The target is the flagellar protein FlbD from Lachnospiraceae.

Target sequence: MIELIRLNGECLYVSYLQILSVEKIPETKVKLTTGDYYIVKNTLEDIEDQIKRFLHDVLLSGKVAVSDDGCE

Starting nanobody, numbered sequentially along the chain: QVQLVESGGGLVQAGGSLRLSCAASGYLSSNAVMGWFRQAPGKEREGVAAMALLLDIPLYADSVKGRFTISRDKGKNTVYLQMDSLKPEDTATYYCAALTLSGDGGPEYHWGQGTQVTVSS

Here is the predicted structure of the unmutated complex.
Amino acid sequence: MIELIRLNGECLYVSYLQILSVEKIPETKVKLTTGDYYIVKNTLEDIEDQIKRFLHDVLLSGKVAVSDDGCE
Amino acid sequence: QVQLVESGGGLVQAGGSLRLSCAASGYLSSNAVMGWFRQAPGKEREGVAAMALLLDIPLYADSVKGRFTISRDKGKNTVYLQMDSLKPEDTATYYCAALTLSGDGGPEYHWGQGTQVTVSS
């Protein structure tokens, strides 16, 4: 799962395939396949790193990464 | 219908290089993942490298990091695998694969027919 932190601090967990686009304006905007979008505190680099770890573990290795809670 | 066409396999001496390409025809979602798996005789198919097309994120199996480089053409659904410092243990059939959302929104996996890579010592 990819952990997104909305501007109000609320956590949103999405799968990689739910993410349709990610833009930097000047905050990070994430558009989902539902057509909804969210403005998030995550940097583009953080989202890239989360996607990289998730897909690496799913596609290229057998180890599942456990993320630390960034949200309550 | 998505079709994947691999090319670039062959016979090479240990320490040598090869470049694989994989061209996708048909629809791929903006968040598709394209890459390569390999399978040697008597072994399980294993992931080698992939490109998550959403943000052009390269992914590598630990066994190939620093030797293999995945890239893509901008504006095309074609990915390349540059394989340097090849070892005999890299000998396998290399299959291009794609994970995409279908036109009706469900996940779909597609596989190429494979290209042989043989590394002699």
């Amino acid at each position: 799962m990819i952990e997104l932190i909305r501007l109000n601090g609320e956590c949103l967990y999405v799968s990689y395939l739910q993410i349709l686009s990610v833009e930097k304006i000047p905050e990070t905007k994430v558009k989902l396949t539902t057509g909804d979008y969210y403005i998030v505190k995550n940097t583009l680099e953080d989202i890239e790193d989360q996607i990289k770890r998730f897909l690496h573990d799913v596609l290229l290795s057998g180890k599942v990464a456990v993320s630390d809670d960034g949200c309550e | 219908q998505v079709q994947l066409v691999e090319s670039g396999g062959g016979l090479v001496q240990a320490g040598g290089s090869l470049r694989l390409s994989c061209a996708a025809s048909g629809y791929l979602s903006s968040n598709a993942v394209m890459g390569w798996f390999r399978q040697a005789p008597g072994k399980e198919r294993e992931g080698v490298a992939a490109m998550a097309l959403l943000l052009d994120i390269p992914l590598y199996a630990d066994s190939v990091k620093g030797r293999f480089t995945i890239s893509r053409d901008k504006g095309k659904n074609t990915v390349y695998l540059q394989m340097d410092s090849l070892k005999p243990e890299d000998t396998a059939t290399y299959y291009c694969a794609a994970l995409t959302l279908s036109g009706d929104g469900g996940p779909e996996y597609h596989w190429g027919q494979g290209t042989q890579v043989t590394v002699s010592s």

All structures and binding effects described here are computed, and none has been measured.

Under L101R, predicted binding to the target is about the same, and the starting design remains the incumbent. In CDR3, Leu101 packs against target Leu17. Arginine keeps that contact, plausibly through its aliphatic stem, and also reaches target Thr33, while binder Leu99 loses Leu17.

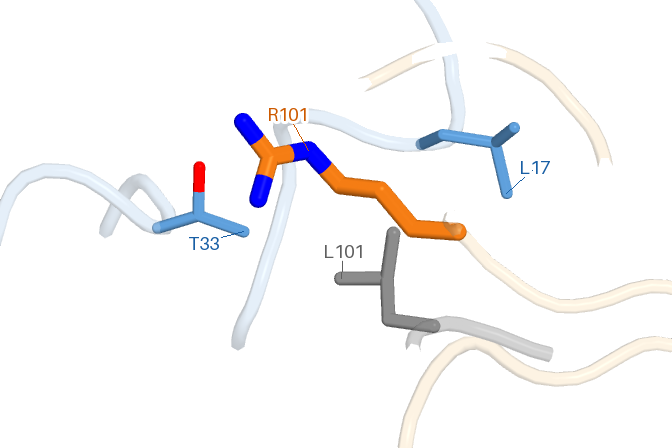
L101R beside target Leu17 and Thr33, with the old side chain gray, the new one orange and target residues blue. Only one of the repeated predictions is pictured each time, with dashes for its possible hydrogen bonds; the text follows the consensus of the predictions, so the two can differ.

The L54F mutant shows a loss in predicted binding relative to the incumbent. Leu54, in CDR2, rests on target Tyr16 and Ile19, and phenylalanine extends this to Ser21 and Val22. However, neighboring binder Leu55 leaves target Leu44, so the ring may gain its reach by disturbing the loop.

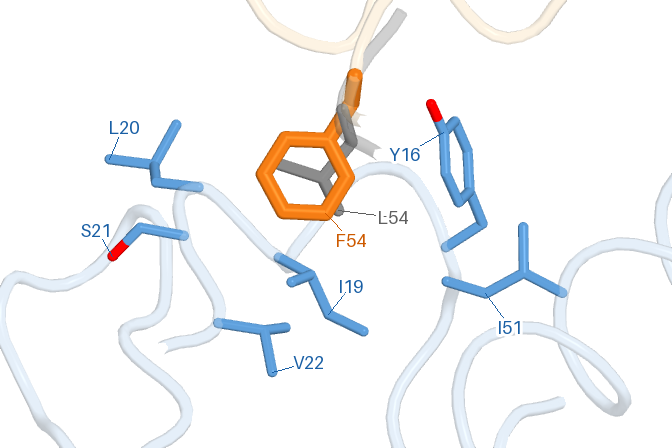
L54F with target Tyr16, Ile19, Leu20, Ser21, Val22 and Ile51.

Here S30R, L54I and P58T are examined together. They enhance predicted binding, and this mutant becomes the incumbent. In CDR1, Arg30 keeps serine's hydrogen bond to the backbone of target Leu20 and adds packing against that residue. Ile54 stays on target Tyr16, trades Ile19 for Leu20 and gains a backbone hydrogen bond to Tyr16. Thr58 in CDR2, like the proline before it, only grazes the target. No substitution can be credited alone.

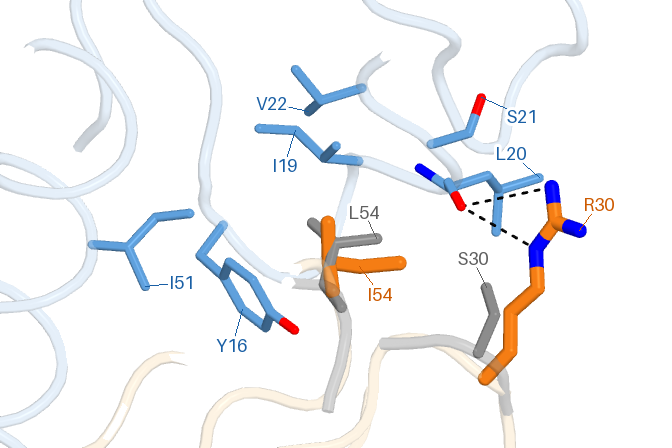
L54I and S30R near target Tyr16, Ile19, Leu20, Ser21, Val22 and Ile51.

L55P makes the binder far worse in predicted binding. Binder Leu55 lies against target Val22 and Leu44, whereas proline meets Glu48 and Ile51. The backbone hydrogen bonds from binder Asn31 and Leu53 to target Tyr16 also disappear. Proline restricts the backbone and lacks an amide hydrogen, so it probably distorts CDR2 as well as shortening the side chain.

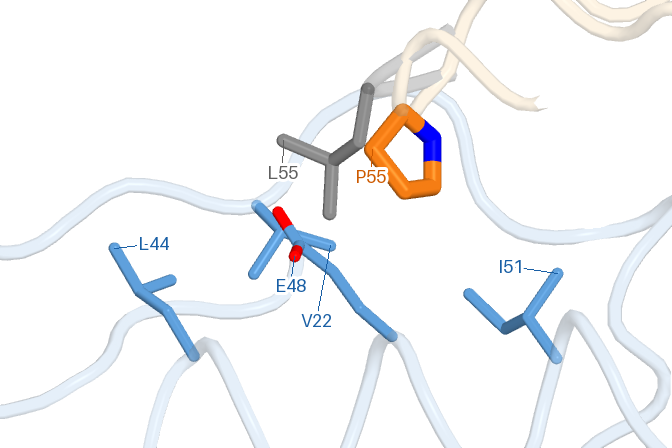
L55P with target Val22, Leu44, Glu48 and Ile51.

Under N31T and T58Q, modelled binding is far worse. Asn31, in CDR1, hydrogen-bonds through its backbone to target Tyr16 and also bonds to the backbones of Leu17 and Ile19. Threonine holds no steady contact, although binder Ala32 takes up a bond to Tyr16. Gln58 stays as peripheral as Thr58, making the missing asparagine the likelier cause.

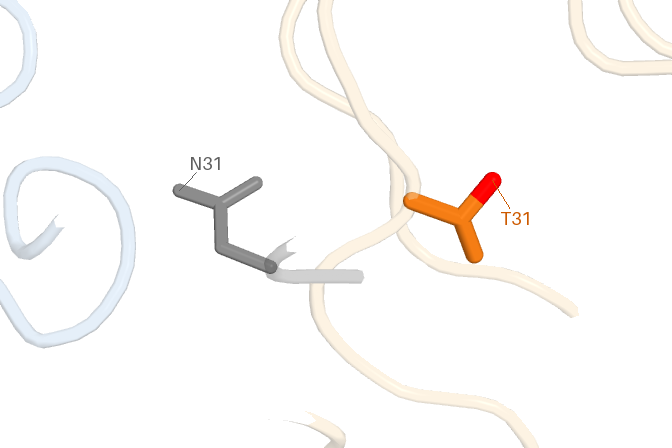
N31T, with the old binder laid onto the new pose and no target residue close enough to draw.

For A52L, I54R and L55V together, the result is a large predicted loss against the incumbent. Previously, binder Ala52 sat against target Tyr16 and Leu55, Ile54 against Tyr16 and Leu20, and binder Leu55 against Val22 and Leu44. The mutant has no reliable docked arrangement, so its contacts cannot be read. Extra bulk and a charge in this largely nonpolar patch are both plausible problems.

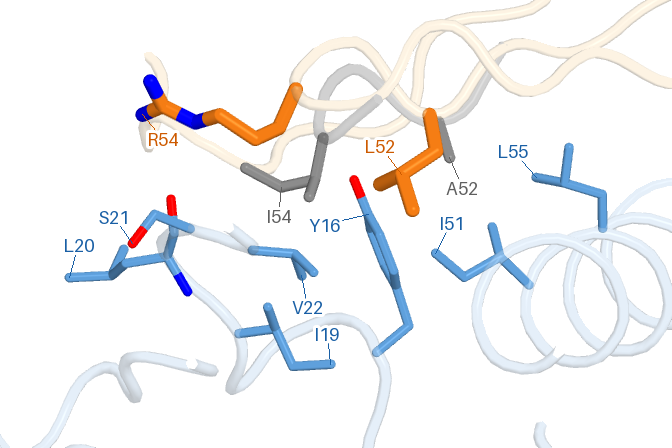
I54R and A52L laid onto the earlier design's pose, near target Tyr16, Ile19, Leu20, Ser21, Val22, Ile51 and Leu55.

Here the substitutions are A52D, L53F and L101F, and predicted binding is greatly diminished. Asp52 keeps alanine's contacts and adds target Ile51, but this sets a carboxylate among hydrophobic side chains, which is usually costly. Phe53 loses leucine's backbone hydrogen bond to target Tyr16, and binder Ile54 loses its bond too. Phe101 still rests on target Leu17, so suspicion falls mainly on the CDR2 changes.

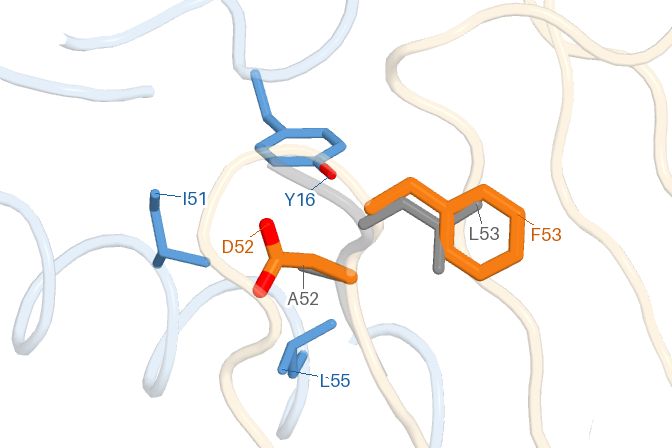
A52D and L53F with target Tyr16, Ile51 and Leu55.

Combining I54R with T58P leaves the binder far worse in computed binding. Again no dependable pose emerges to replace the one in which Ile54 meets target Tyr16 and Leu20. Position 58 only skims the target, and the starting design accommodated proline there. Arg54, shared by both mutants that fail to settle, is the stronger suspect.

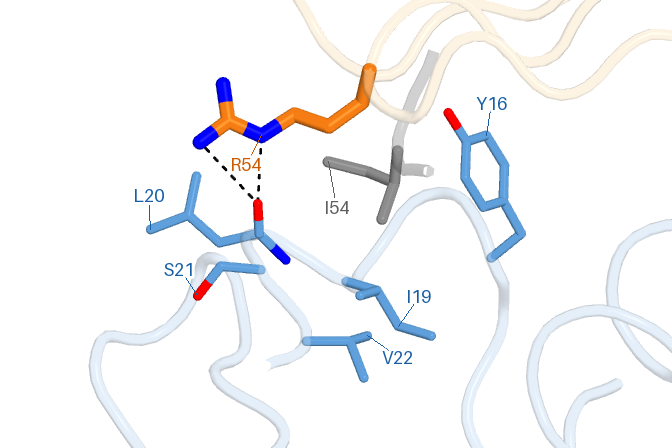
I54R near target Tyr16, Ile19, Leu20, Ser21 and Val22.

Under N31M, L55I and T58L, predicted binding is far worse. Methionine lacks asparagine's side-chain amide and, like threonine, makes no lasting contact at position 31. Binder Ile55 keeps target Val22 but exchanges Leu44 for Ile51, and Leu58 loses threonine's faint contacts. The effects cannot be separated, but replacing Asn31 again coincides with a large loss.

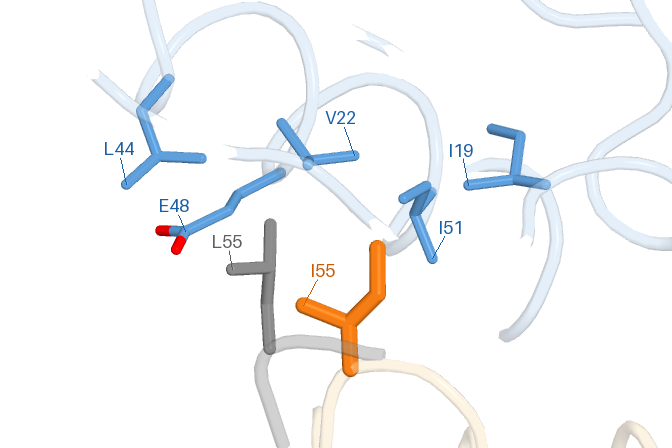
L55I with target Ile19, Val22, Leu44, Glu48 and Ile51.

The mutant carrying A52T and Y109L gives a predicted loss relative to the incumbent. Thr52 touches target Tyr16 and Leu55 as alanine did, but binder Leu53 and Ile54 both lose their backbone bonds to Tyr16. A larger residue at 52 may nudge the loop out of position. In CDR3, Tyr109 brushed target Val58 and Gly62, while leucine packs on Gly62 alone, which could also matter.

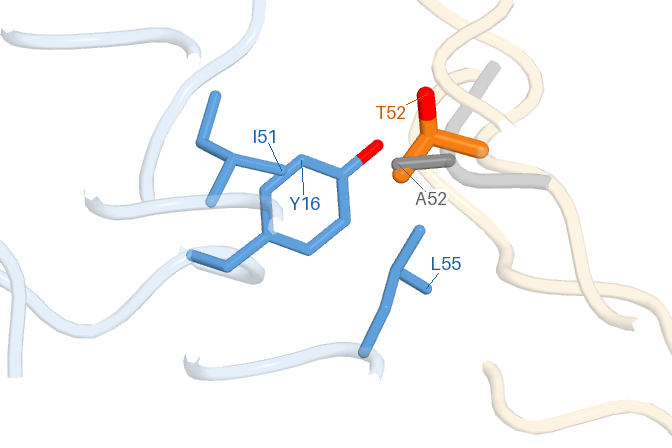
A52T with target Tyr16, Ile51 and Leu55.

Here L101Y is examined alone, and it diminishes predicted binding. Tyrosine packs against target Leu17 just as leucine does, and nothing else shifts. The contacts do not explain the loss.

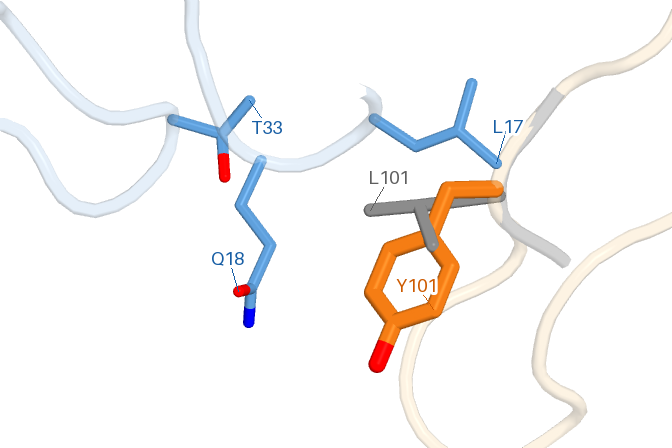
L101Y near target Leu17, Gln18 and Thr33.

L53I lowers the binder's modelled affinity. The backbone hydrogen bond from this CDR2 position to target Tyr16 survives, but binder Leu55 comes away from target Val22 and Leu44. Isoleucine branches closer to the backbone than leucine, which may reshape the loop enough to move that neighbor.

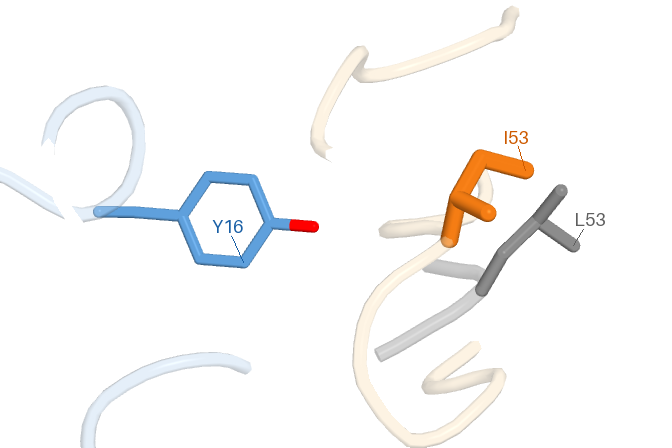
L53I beside target Tyr16.

Under T100S, predicted binding is worse. Both residues at this CDR3 position make only glancing contact with target Leu17, though binder Val33 loses target Phe54. Threonine's methyl group may help support the loops, but the contacts offer little explanation.

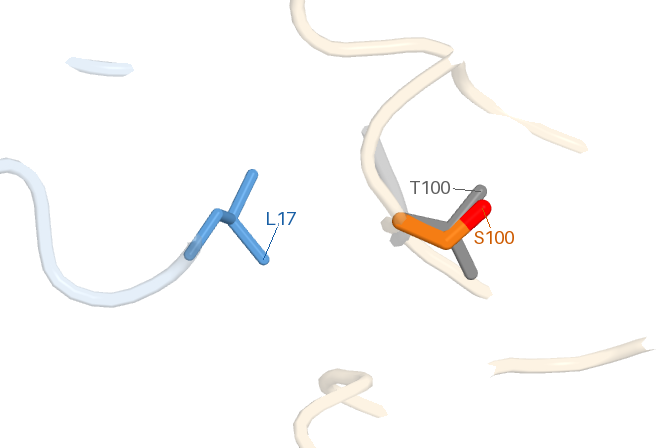
T100S beside target Leu17.

With R30H, L101I and Y109H, the computed result is a loss against the incumbent. His30 gives up both the hydrogen bond and the packing that arginine made with target Leu20. Ile101 retains target Leu17, while His109 leaves Val58 and merely skirts Gly62, Lys63 and Val64. Losing the hold on Leu20 is a reasonable explanation, though it is not isolated.

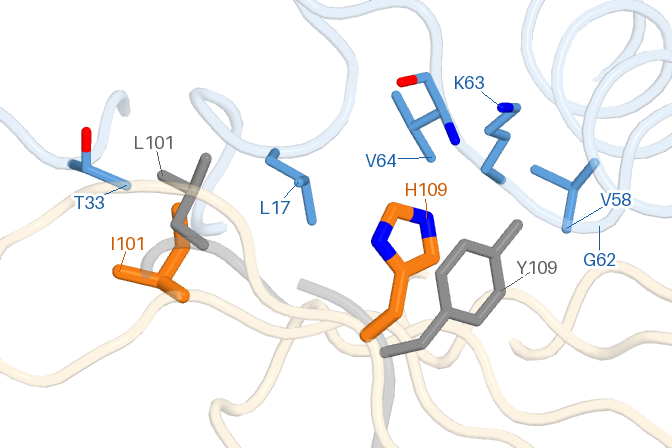
L101I and Y109H with target Leu17, Thr33, Val58, Gly62, Lys63 and Val64.

Here I57V is examined. It enhances predicted binding and is carried forward in the new incumbent. In CDR2, valine keeps all of isoleucine's contacts with helical target residues Glu48, Ile51, Lys52 and Leu55, while binder Leu55 moves from target Leu44 to Glu48. Removing a methylene group may let the loop sit more comfortably against the helix.

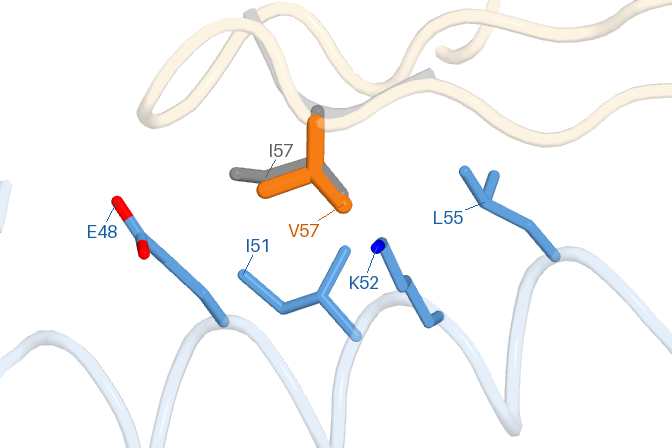
I57V against target Glu48, Ile51, Lys52 and Leu55.

A50Y weakens the binder's predicted hold on the target. Ala50, at the start of CDR2, touches target Leu59, and tyrosine adds Leu60. Around it, however, binder Phe37 loses target Leu59, Val33 loses Phe54, and Val57 loses target Leu55. The ring probably acts as a wedge, keeping its neighbors off the helix.

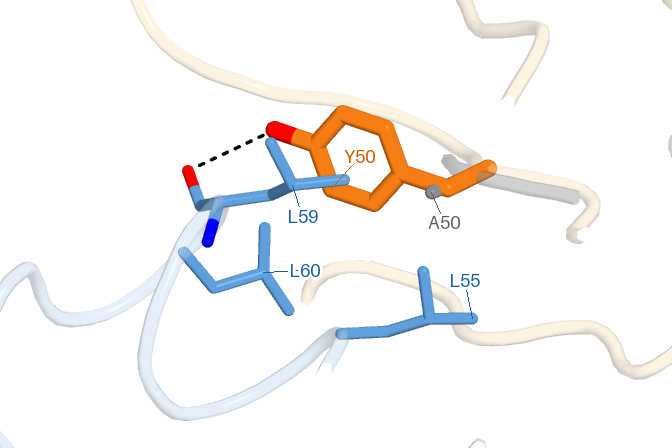
A50Y with target Leu55, Leu59 and Leu60.

Under V33P and L99M, predicted binding is far worse. In CDR1, Pro33 keeps target Tyr16 and Leu55 but swaps Phe54 for Leu17. In CDR3, Met99 keeps Phe54 and swaps Leu17 for Val58. Binder Arg30 and Asn31 lose their hydrogen bonds to the backbones of target Leu20 and Leu17, respectively. This suggests that proline disturbs CDR1, although methionine may contribute.

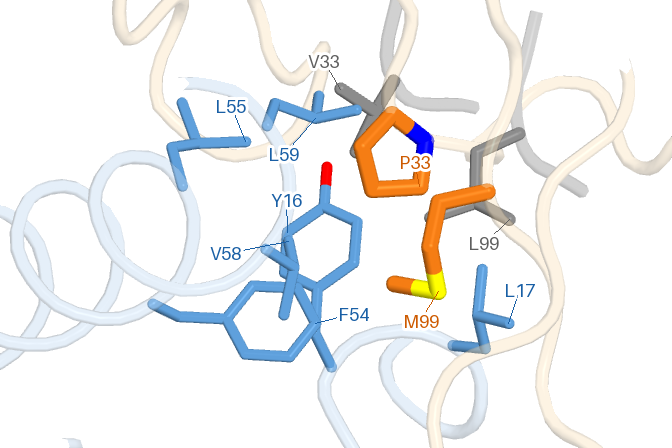
V33P and L99M with target Tyr16, Leu17, Phe54, Leu55, Val58 and Leu59.

The G106T and Y109W mutant shows a predicted gain and replaces the incumbent. Neither glycine nor threonine at 106 steadily touches the target. Trp109 packs against target Val58, which tyrosine only brushed, and binder Leu99 and Pro107 gain Val58 and Leu17, respectively. Some contacts lapse, including binder Val33 with target Phe54. The broad indole may cover the helix better, while threonine may stiffen CDR3, but their shares are unknown.

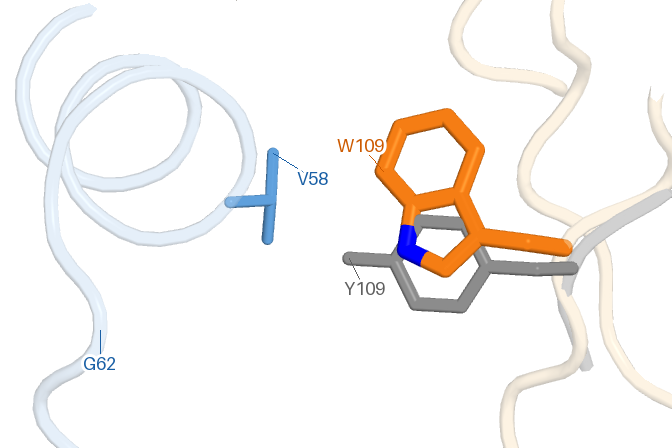
Y109W near target Val58 and Gly62.

This mutant is the best design overall. It carries S30R, L54I, I57V, P58T, G106T and Y109W, has a confidently modelled interface, and is predicted to bind far better than the start.

Final sequence: QVQLVESGGGLVQAGGSLRLSCAASGYLSRNAVMGWFRQAPGKEREGVAAMALILDVTLYADSVKGRFTISRDKGKNTVYLQMDSLKPEDTATYYCAALTLSGDGTPEWHWGQGTQVTVSS

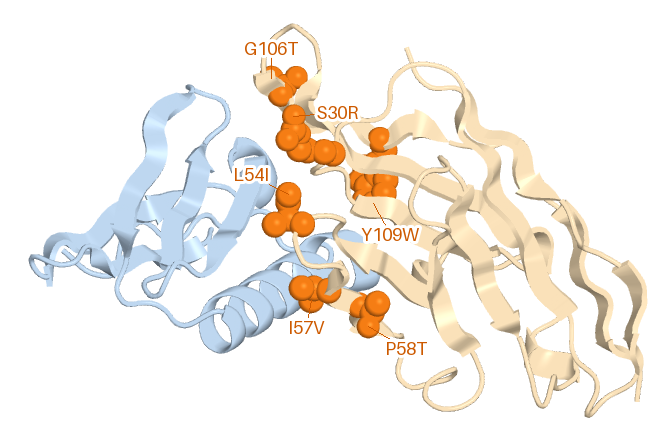
The final complex, with the target pale blue, the binder pale orange and side chains that differ from the start shown as orange spheres.

The predictions favor a binder that combines hydrogen bonds along target Tyr16 to Leu20 with close nonpolar packing on the helix from Glu48 to Leu60. In the first region, they favor asparagine at binder position 31 to bond with the target backbone, arginine at 30 against Leu20, and Leu53 and Ile54 presenting their backbones to Tyr16. Binder Leu99, Leu101 and Pro107 cover target Leu17, and Leu55 reaches target Val22.

Along the helix, the favored binder keeps alanine at 50 and 52 and valine at 33 and 57, small side chains that appear to permit a close approach. Binder Phe37 and Leu59 meet the helix's far end, and tryptophan at 109 lies on target Val58. Several of these preferences rest on combined substitutions and are less certain than those for Ala50, Leu53, Leu55 and Val57.

The predictions discourage replacing binder Asn31, putting proline at 33 or 55, placing charge at 52 or 54, and adding aromatic bulk at 50, 53, 54 or 101. A side chain that touches more of this target can still lower predicted affinity, so they favor additions that leave the neighboring hydrogen bonds and packing largely in place.